Antibody substitutions against an AlpA family transcriptional regulator

The site on this AlpA family transcriptional regulator from Pseudomonadaceae poses a problem of mixed chemistry. Glutamates sit among alanines and larger nonpolar residues on a helical surface, while the neighboring loops and strands set basic side chains beside hydrophobic ones. An antibody Fv has to cover the nonpolar surface without depriving the charged groups of water or a partner. All effects on binding described here are inferred by computation, as are the structures, and none is measured.

Target sequence: MAAHTNPVQLPRRFIKLAQVKEYTSLSTSEIYRRIAAGTFPKQVKLGPKSSCFVESEVLAWCEQMAAQREVA

Starting Fv: VH: QVQLVESGGGVVQPGRSLRLSCAASGFTFSKNIMHWIRQSPGKGLEWVAIIWRSEDLKYYADSVKGRFTISRDNSKNTLYLQMNSLRAEDTAVYYCAKQLQKPGNFSFYMDVWGQGTTVTVSS VL: DIQMTQSPSTLSTSVGDRVTITCRASQSVGDRLAWYQQKPGKAPKLLIYKASSLESGVPSRFSGSGSGTEFTLTISSLQPDDFATYYCQQSLQGITFGQGTKLEIK

Numbering is sequential along each chain and follows no antibody scheme. Antibody residues are marked heavy or light, and unmarked residues belong to the target. Each round modifies the reference, the best design so far, and is compared with it. The starting Fv is the first reference.

Round 1. Heavy K31L/Q99Y with light Q93L is predicted to stabilize the complex and becomes the reference. Heavy L31 in CDR-H1 rests against A67, as the lysine does. In CDR-H3, heavy Q99 only grazes A60, whereas the tyrosine reaches a hydrogen bond with Q64. Light L93 in CDR-L3 gives up a hydrogen bond to the R12 backbone, but keeps F14 and lies along R12 and R13. Either the new bond or the broader packing could account for the gain.

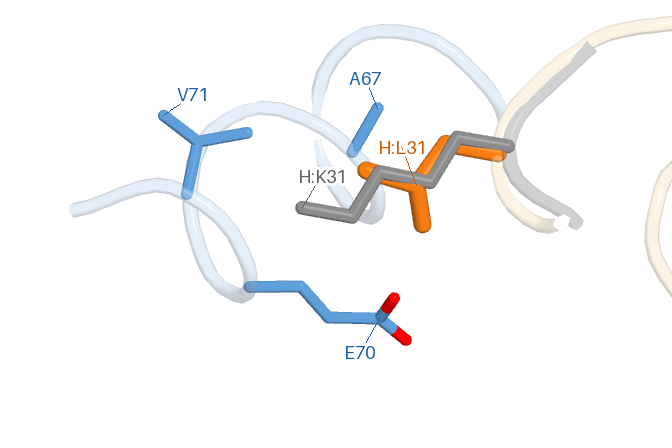
Heavy K31L beside A67, E70 and V71, with the old side chain gray, the new one orange and target residues blue. Here and below, any dashes link polar atoms that lie close in one sampled model; the text counts only contacts that most of the models share.

Round 2. Heavy R53N/D56I/S107N is predicted to be deleterious, so the reference stands. Heavy R53 in CDR-H2 packs against E63 and A66 and forms salt bridges with E63 and E70, while asparagine offers only a hydrogen bond to E63. Heavy 56 has no lasting contact in either form, and heavy N107 preserves the serine's bond to E57. Lost charge pairing with the acidic helix is a plausible cause, though it is not isolated.

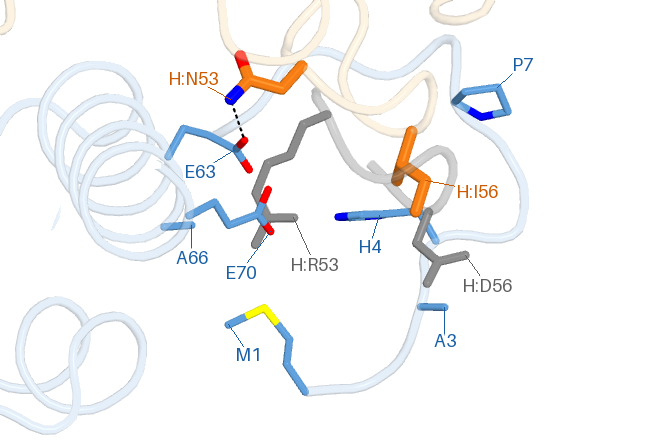
Heavy R53N/D56I, with target residues including H4, E63, A66 and E70.

Round 3. Heavy D56K is predicted to be neutral and is not kept. Neither aspartate nor lysine at this CDR-H2 position engages the target steadily, which probably explains why reversing the charge matters so little.

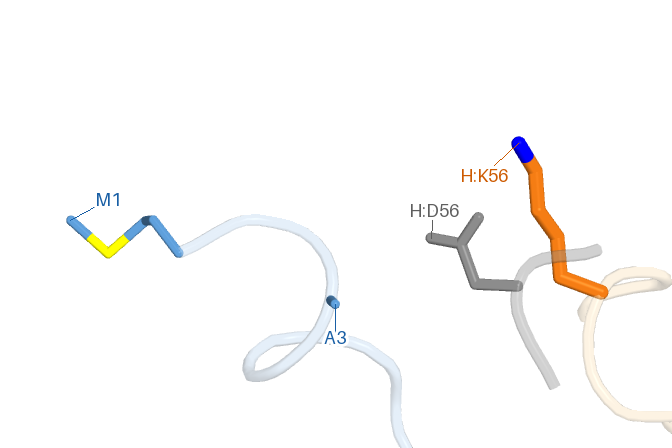
Heavy D56K, shown with target M1 and A3.

Round 4. For heavy Y59I, the prediction is again neutral, and the tyrosine stays. Its ring in CDR-H2 spans Q9, L10 and P11, while isoleucine retains only L10. Heavy W52 gains contact with S56. Either that compensates, or the wider coverage of the target loop adds little.

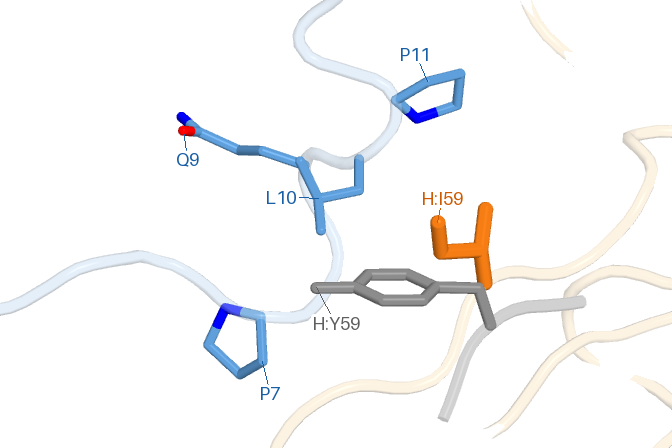
Heavy Y59I beside target P7, Q9, L10 and P11.

Round 5. Heavy R53S/Y59R/K102D is predicted to leave stability about unchanged and is not adopted. Heavy S53 replaces the salt bridges to E63 and E70 with a hydrogen bond to E63. Heavy R59 leaves Q9, L10 and P11 to pair with E55, but also lies against the like-charged R12. Heavy D102 in CDR-H3 just reaches Q64, and heavy W52 adds S56. Gains and losses may cancel, and the heavy R53 salt bridges appear dispensable in this combination.

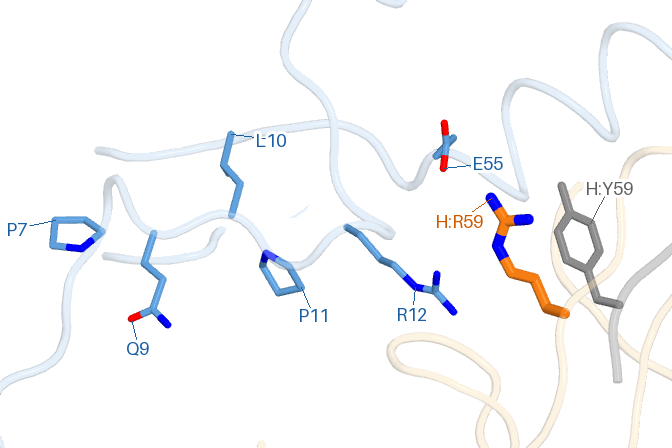
Heavy Y59R, with target residues including L10, P11, R12 and E55.

Round 6. Heavy W52K/F106S with light L92V is predicted to destabilize the complex severely and is discarded. In the reference, heavy W52 leans on E63, light L92 meets F14, and heavy F106 in CDR-H3 nestles among T39, F40, P41, E57, W61 and Q64. The variant cannot be placed reliably, so its contacts are unknown. Removing so much nonpolar surface is a reasonable explanation.

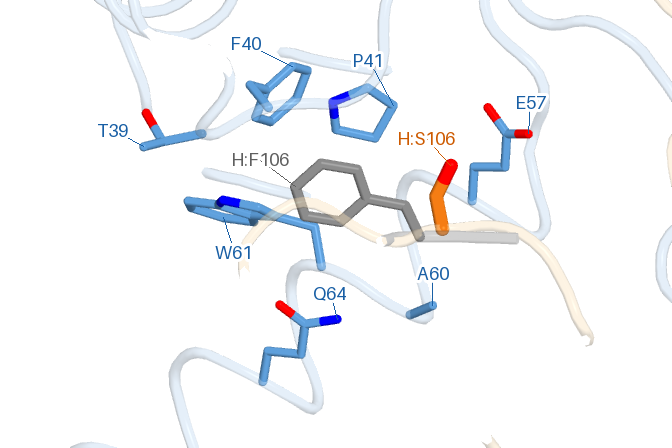
Heavy F106S, with the variant overlaid on the earlier design's pose, near target residues including F40, P41 and W61.

Round 7. Heavy S107Q is predicted to be beneficial and enters the reference. Serine at this CDR-H3 position hydrogen-bonds to E57, while the longer glutamine only brushes it. The gain belongs to this single substitution, but the contacts do not explain it.

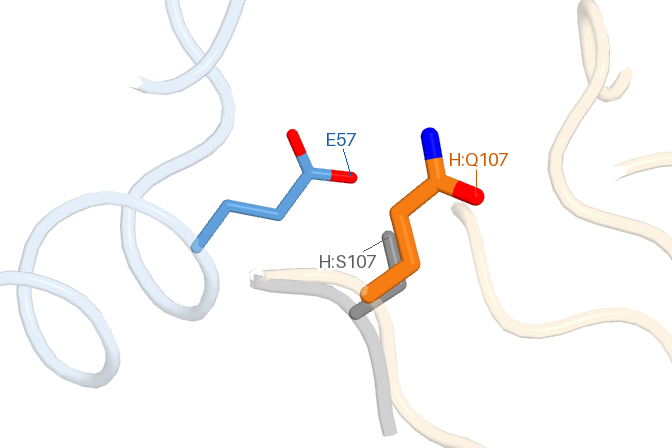
Heavy S107Q beside target E57.

Round 8. Combining heavy W52I/F108Y with light R32S is predicted to destabilize the complex, and the reference holds. Heavy I52 still meets E63. Heavy Y108 in CDR-H3 keeps the ring's packing against S56 and A60, bonds to their backbones and adds L10. In CDR-L1, however, light S32 loses the arginine's salt bridge to E57, and the pairing of light D31 with K42 also disappears. These electrostatic losses may outweigh the added contacts, although the smaller side chain at heavy 52 could contribute.

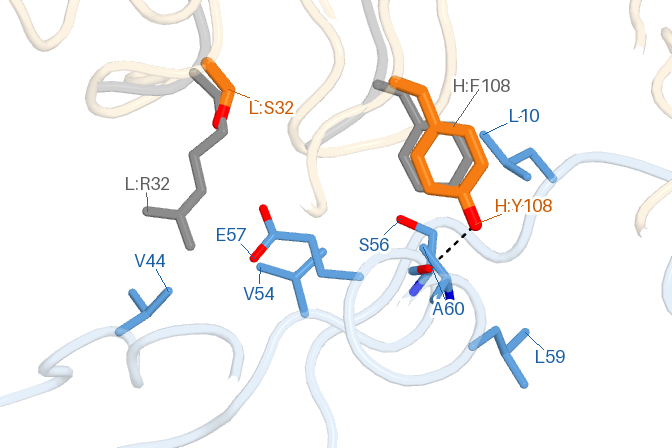
Heavy F108Y and light R32S, with target residues including L10, S56, E57 and A60.

Round 9. Heavy G104L with light R32I/L92T is predicted to be strongly deleterious and is dropped. No dependable binding geometry emerges. Isoleucine cannot reproduce the salt bridge from light R32 to E57, and threonine offers F14 less nonpolar surface than light L92 does. Heavy G104 sits at the edge of contact with G38, where leucine might crowd the target or reshape CDR-H3. The effects cannot be separated.

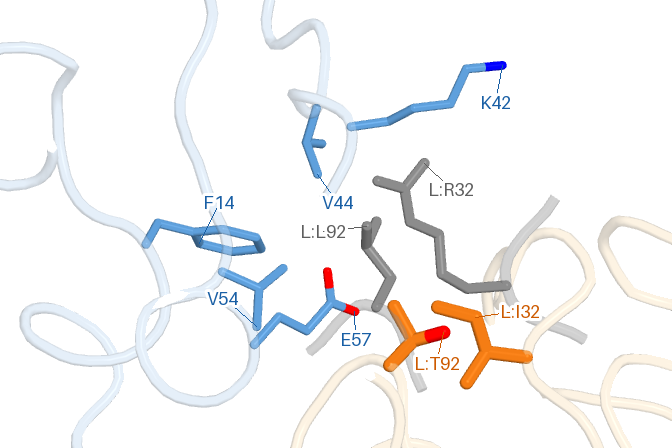
Light R32I/L92T with target F14, K42, V44, V54 and E57.

Round 10. Heavy L31K/W52F/K58R is predicted to be neutral, leaving the reference in place. Heavy K31 keeps A67 but loses the leucine's contact with E70. Heavy F52 holds E63 and adds L59, and heavy R58 skims P7 where the lysine has no steady partner. A smaller ring seems acceptable at heavy 52. Barring compensation, the result also suggests that heavy L31 is not the main source of the gain in round 1.

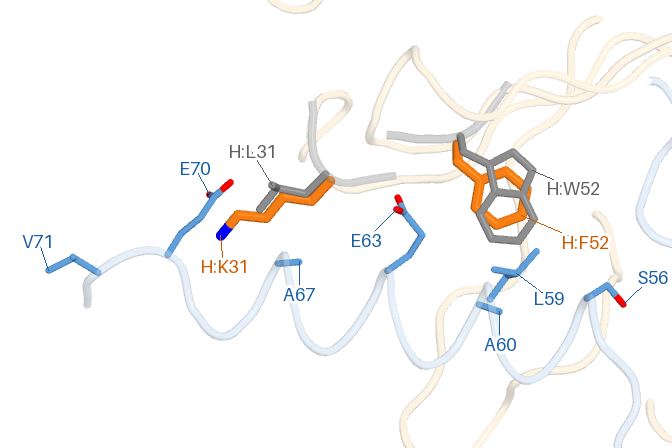
Heavy L31K/W52F, with target residues including L59, E63, A67 and E70.

Round 11. With heavy I33N/F106S/F108L, a large destabilization is predicted, and none is kept. Heavy S106 retains P41 and E57 but loses T39, F40, W61 and Q64. Heavy L108 touches L10 in place of S56 and A60. Heavy N33 loses a marginal contact with E63, and the backbone hydrogen bond between heavy R53 and E63 goes too. The likeliest reading is that CDR-H3 fits the helical surface poorly without these rings.

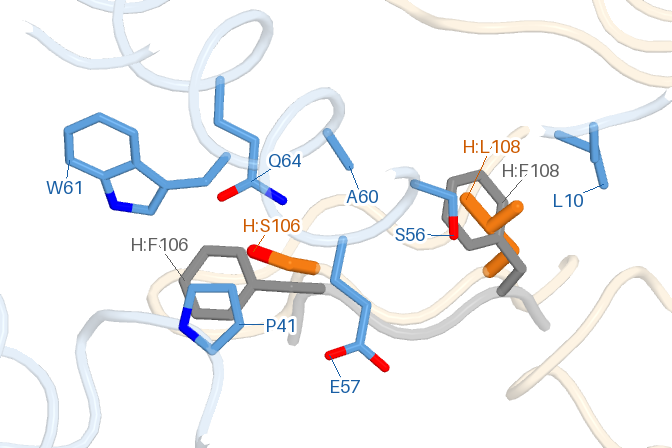
Heavy F106S/F108L, with target residues including L10, P41, S56, A60 and W61.

Round 12. Heavy L31K/Y99N/Q107T is predicted to be highly deleterious and is set aside. Heavy 31 lets go of A67 and E70, and heavy 99 loses its faint contact with A60 and Q64, although heavy T107 bonds to E57. Nearby, heavy N105 and heavy F106 disengage from Q64, and heavy F108 leaves A60. Since heavy L31K is tolerated in round 10, the shorter CDR-H3 side chains are the stronger suspects, perhaps because they alter how the loop sits.

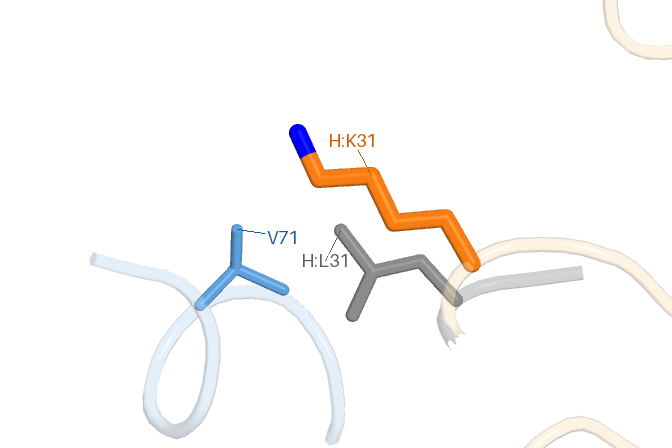
Heavy L31K near target V71, with the old binder overlaid on the new pose.

Round 13. Heavy I33M/F108Y with light G30Y is predicted to stabilize the complex greatly and becomes the reference. Heavy M33 in CDR-H1 packs against E63, which isoleucine hardly reaches. Heavy Y108 keeps S56 and A60, adds L10 and hydrogen-bonds to the S56 backbone. Light Y30 extends CDR-L1 onto V44 and K45 and bonds to the K45 backbone, where glycine has no steady contact. Heavy Q107 also gains a bond to E57, while light D31 loses its salt bridge to K42. Tyrosine plausibly suits both spots because its ring covers nonpolar surface and its hydroxyl can satisfy exposed backbone, but the credit belongs to the set.

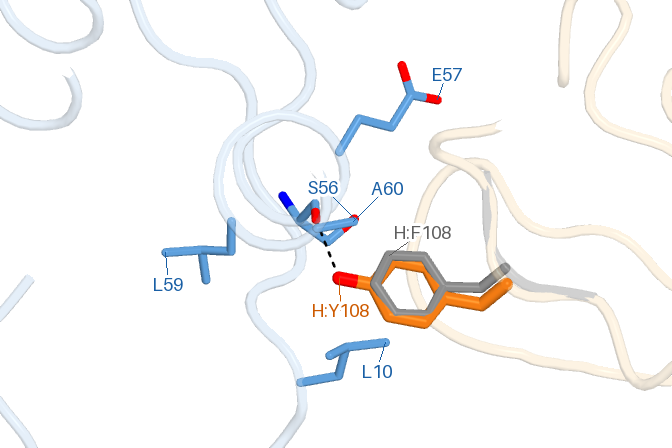
Heavy F108Y among target L10, S56, E57, L59 and A60.

Round 14. Light L93W is predicted to be deleterious, so leucine remains. Tryptophan keeps R12 and F14 but loses R13, and heavy-chain contacts around P7 and V8 rearrange. The bulky indole may fit this loop less well and displace the neighboring stretch of target.

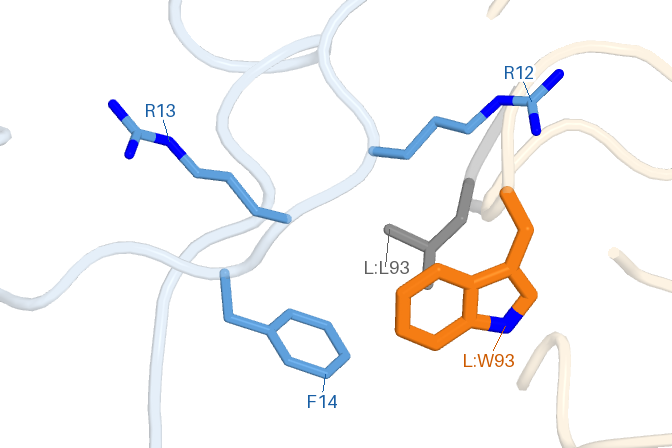
Light L93W beside target R12, R13 and F14.

Round 15. Heavy D56W/F106I/Y108R is predicted to destabilize the complex sharply and is not carried forward. The variant's placement is too uncertain for contacts to be read. Isoleucine removes the flat ring that heavy F106 sets against F40, P41 and W61, and arginine brings charge to where heavy Y108 meets L10, S56 and A60. Either could be costly, as could added bulk at heavy 56, which lies just within reach of A3 and H4.

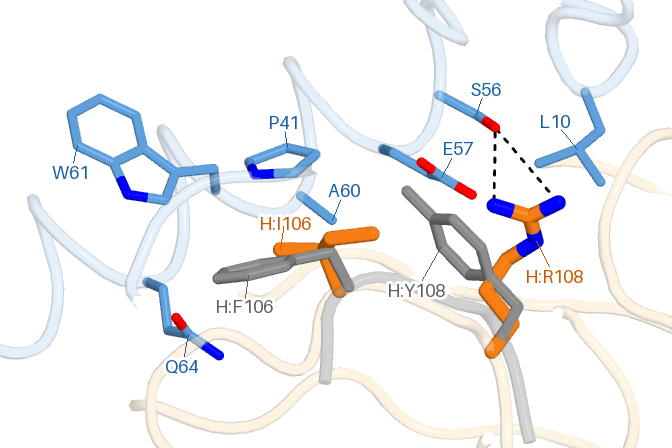
Heavy F106I/Y108R, with target residues including L10, P41, S56, A60 and W61.

Round 16. The predicted effect of heavy F106Y is neutral, and phenylalanine is retained. Tyrosine preserves the packing with T39, F40, P41, E57, W61 and Q64 and adds a hydrogen bond to the T39 backbone. The ring appears to be what matters, with the new bond perhaps only repaying the cost of taking the hydroxyl out of water.

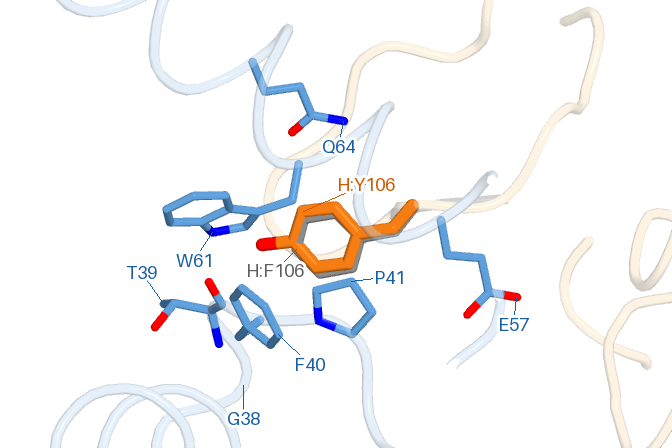
Heavy F106Y, with target residues including T39, F40, P41 and W61.

Round 17. Heavy L31M/K58F/Y108L is predicted to destabilize the complex, and the reference is unchanged. Heavy M31 extends from A67 to E70 and V71, while heavy F58 loses the lysine's glancing contact with V8. Heavy L108 gives up the tyrosine's packing and backbone bond and scarcely reaches S56. The bond from heavy Q107 to E57 is also lost. The losses around heavy 108 probably outweigh the wider contact at the end of the helix.

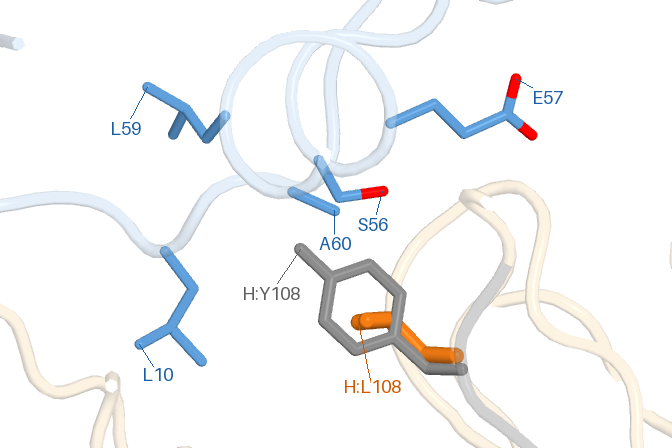
Heavy Y108L among target L10, S56, E57, L59 and A60.

Round 18. Heavy Q101P/Y108F with light Y30G is predicted to be strongly deleterious and is not adopted. Heavy F108 still covers L10, S56 and A60 but cannot bond to the S56 backbone, and light G30 abandons V44 and K45. Heavy M33 packing and the heavy R53 backbone bond are lost at E63, as is the heavy Q107 bond to E57. The result fits a role for the tyrosines of round 13. Heavy 101 has no steady contact either way, but proline could also distort CDR-H3.

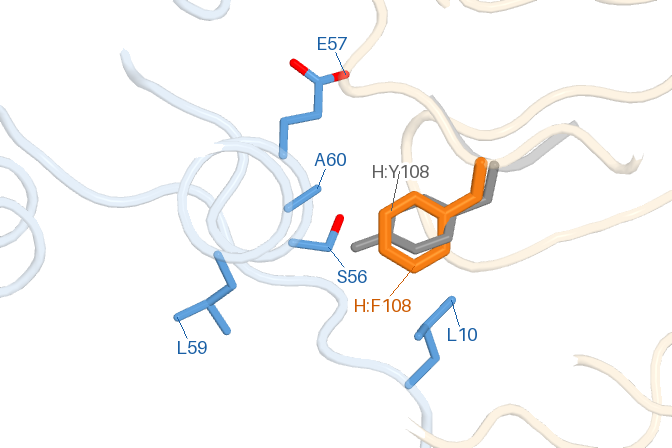
Heavy Y108F among target L10, S56, E57, L59 and A60.

The best design overall is the reference from round 13, carrying heavy K31L/I33M/Q99Y/S107Q/F108Y and light G30Y/Q93L. It is predicted to form a much more stable complex than the starting Fv, and its interface is modelled with confidence.

Final Fv: VH: QVQLVESGGGVVQPGRSLRLSCAASGFTFSLNMMHWIRQSPGKGLEWVAIIWRSEDLKYYADSVKGRFTISRDNSKNTLYLQMNSLRAEDTAVYYCAKYLQKPGNFQYYMDVWGQGTTVTVSS VL: DIQMTQSPSTLSTSVGDRVTITCRASQSVYDRLAWYQQKPGKAPKLLIYKASSLESGVPSRFSGSGSGTEFTLTISSLQPDDFATYYCQQSLLGITFGQGTKLEIK

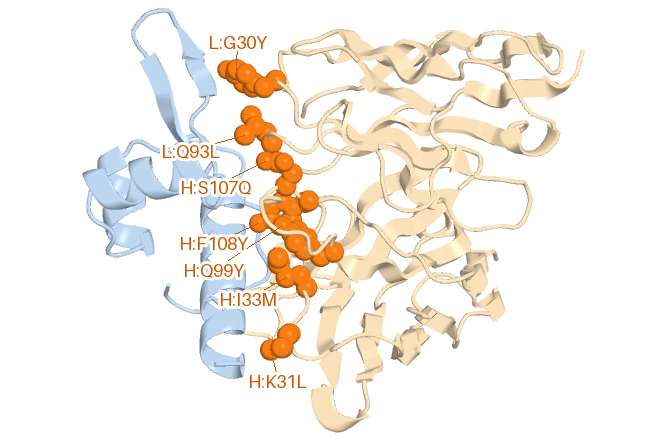
The whole final complex, with the target pale blue, the antibody pale orange and side chains that differ from the start as orange spheres.

The predictions favor an aromatic CDR-H3 at the center of this interface. Heavy 106 takes phenylalanine or tyrosine against F40, P41 and W61, and heavy 108 does best with a ring across L10, S56 and A60. The largest gain combines tyrosines that reach target backbone, at heavy 108 and light 30, with methionine at heavy 33. Glutamine at heavy 107 is the only substitution predicted to help in isolation. Tyrosine at heavy 99 and leucine at light 93 are favored as part of a group.

Around this center, the predictions favor keeping light R32 opposite E57 and light L92 against F14, though the evidence comes from combined substitutions. Heavy R53 complements E63 and E70, but its loss can apparently be offset. Heavy 31, 56, 58 and 59 show some latitude, and heavy 52 accepts a smaller ring. The changes to avoid are tryptophan at light 93 and, judging from combinations, nonaromatic residues at heavy 106 or 108, loss of the charge at light 32, and shortening heavy 99 and 107 together. An extra hydrogen bond alone does not assure a predicted gain, and it is most promising where the surrounding packing and charge pairing at E57 are preserved.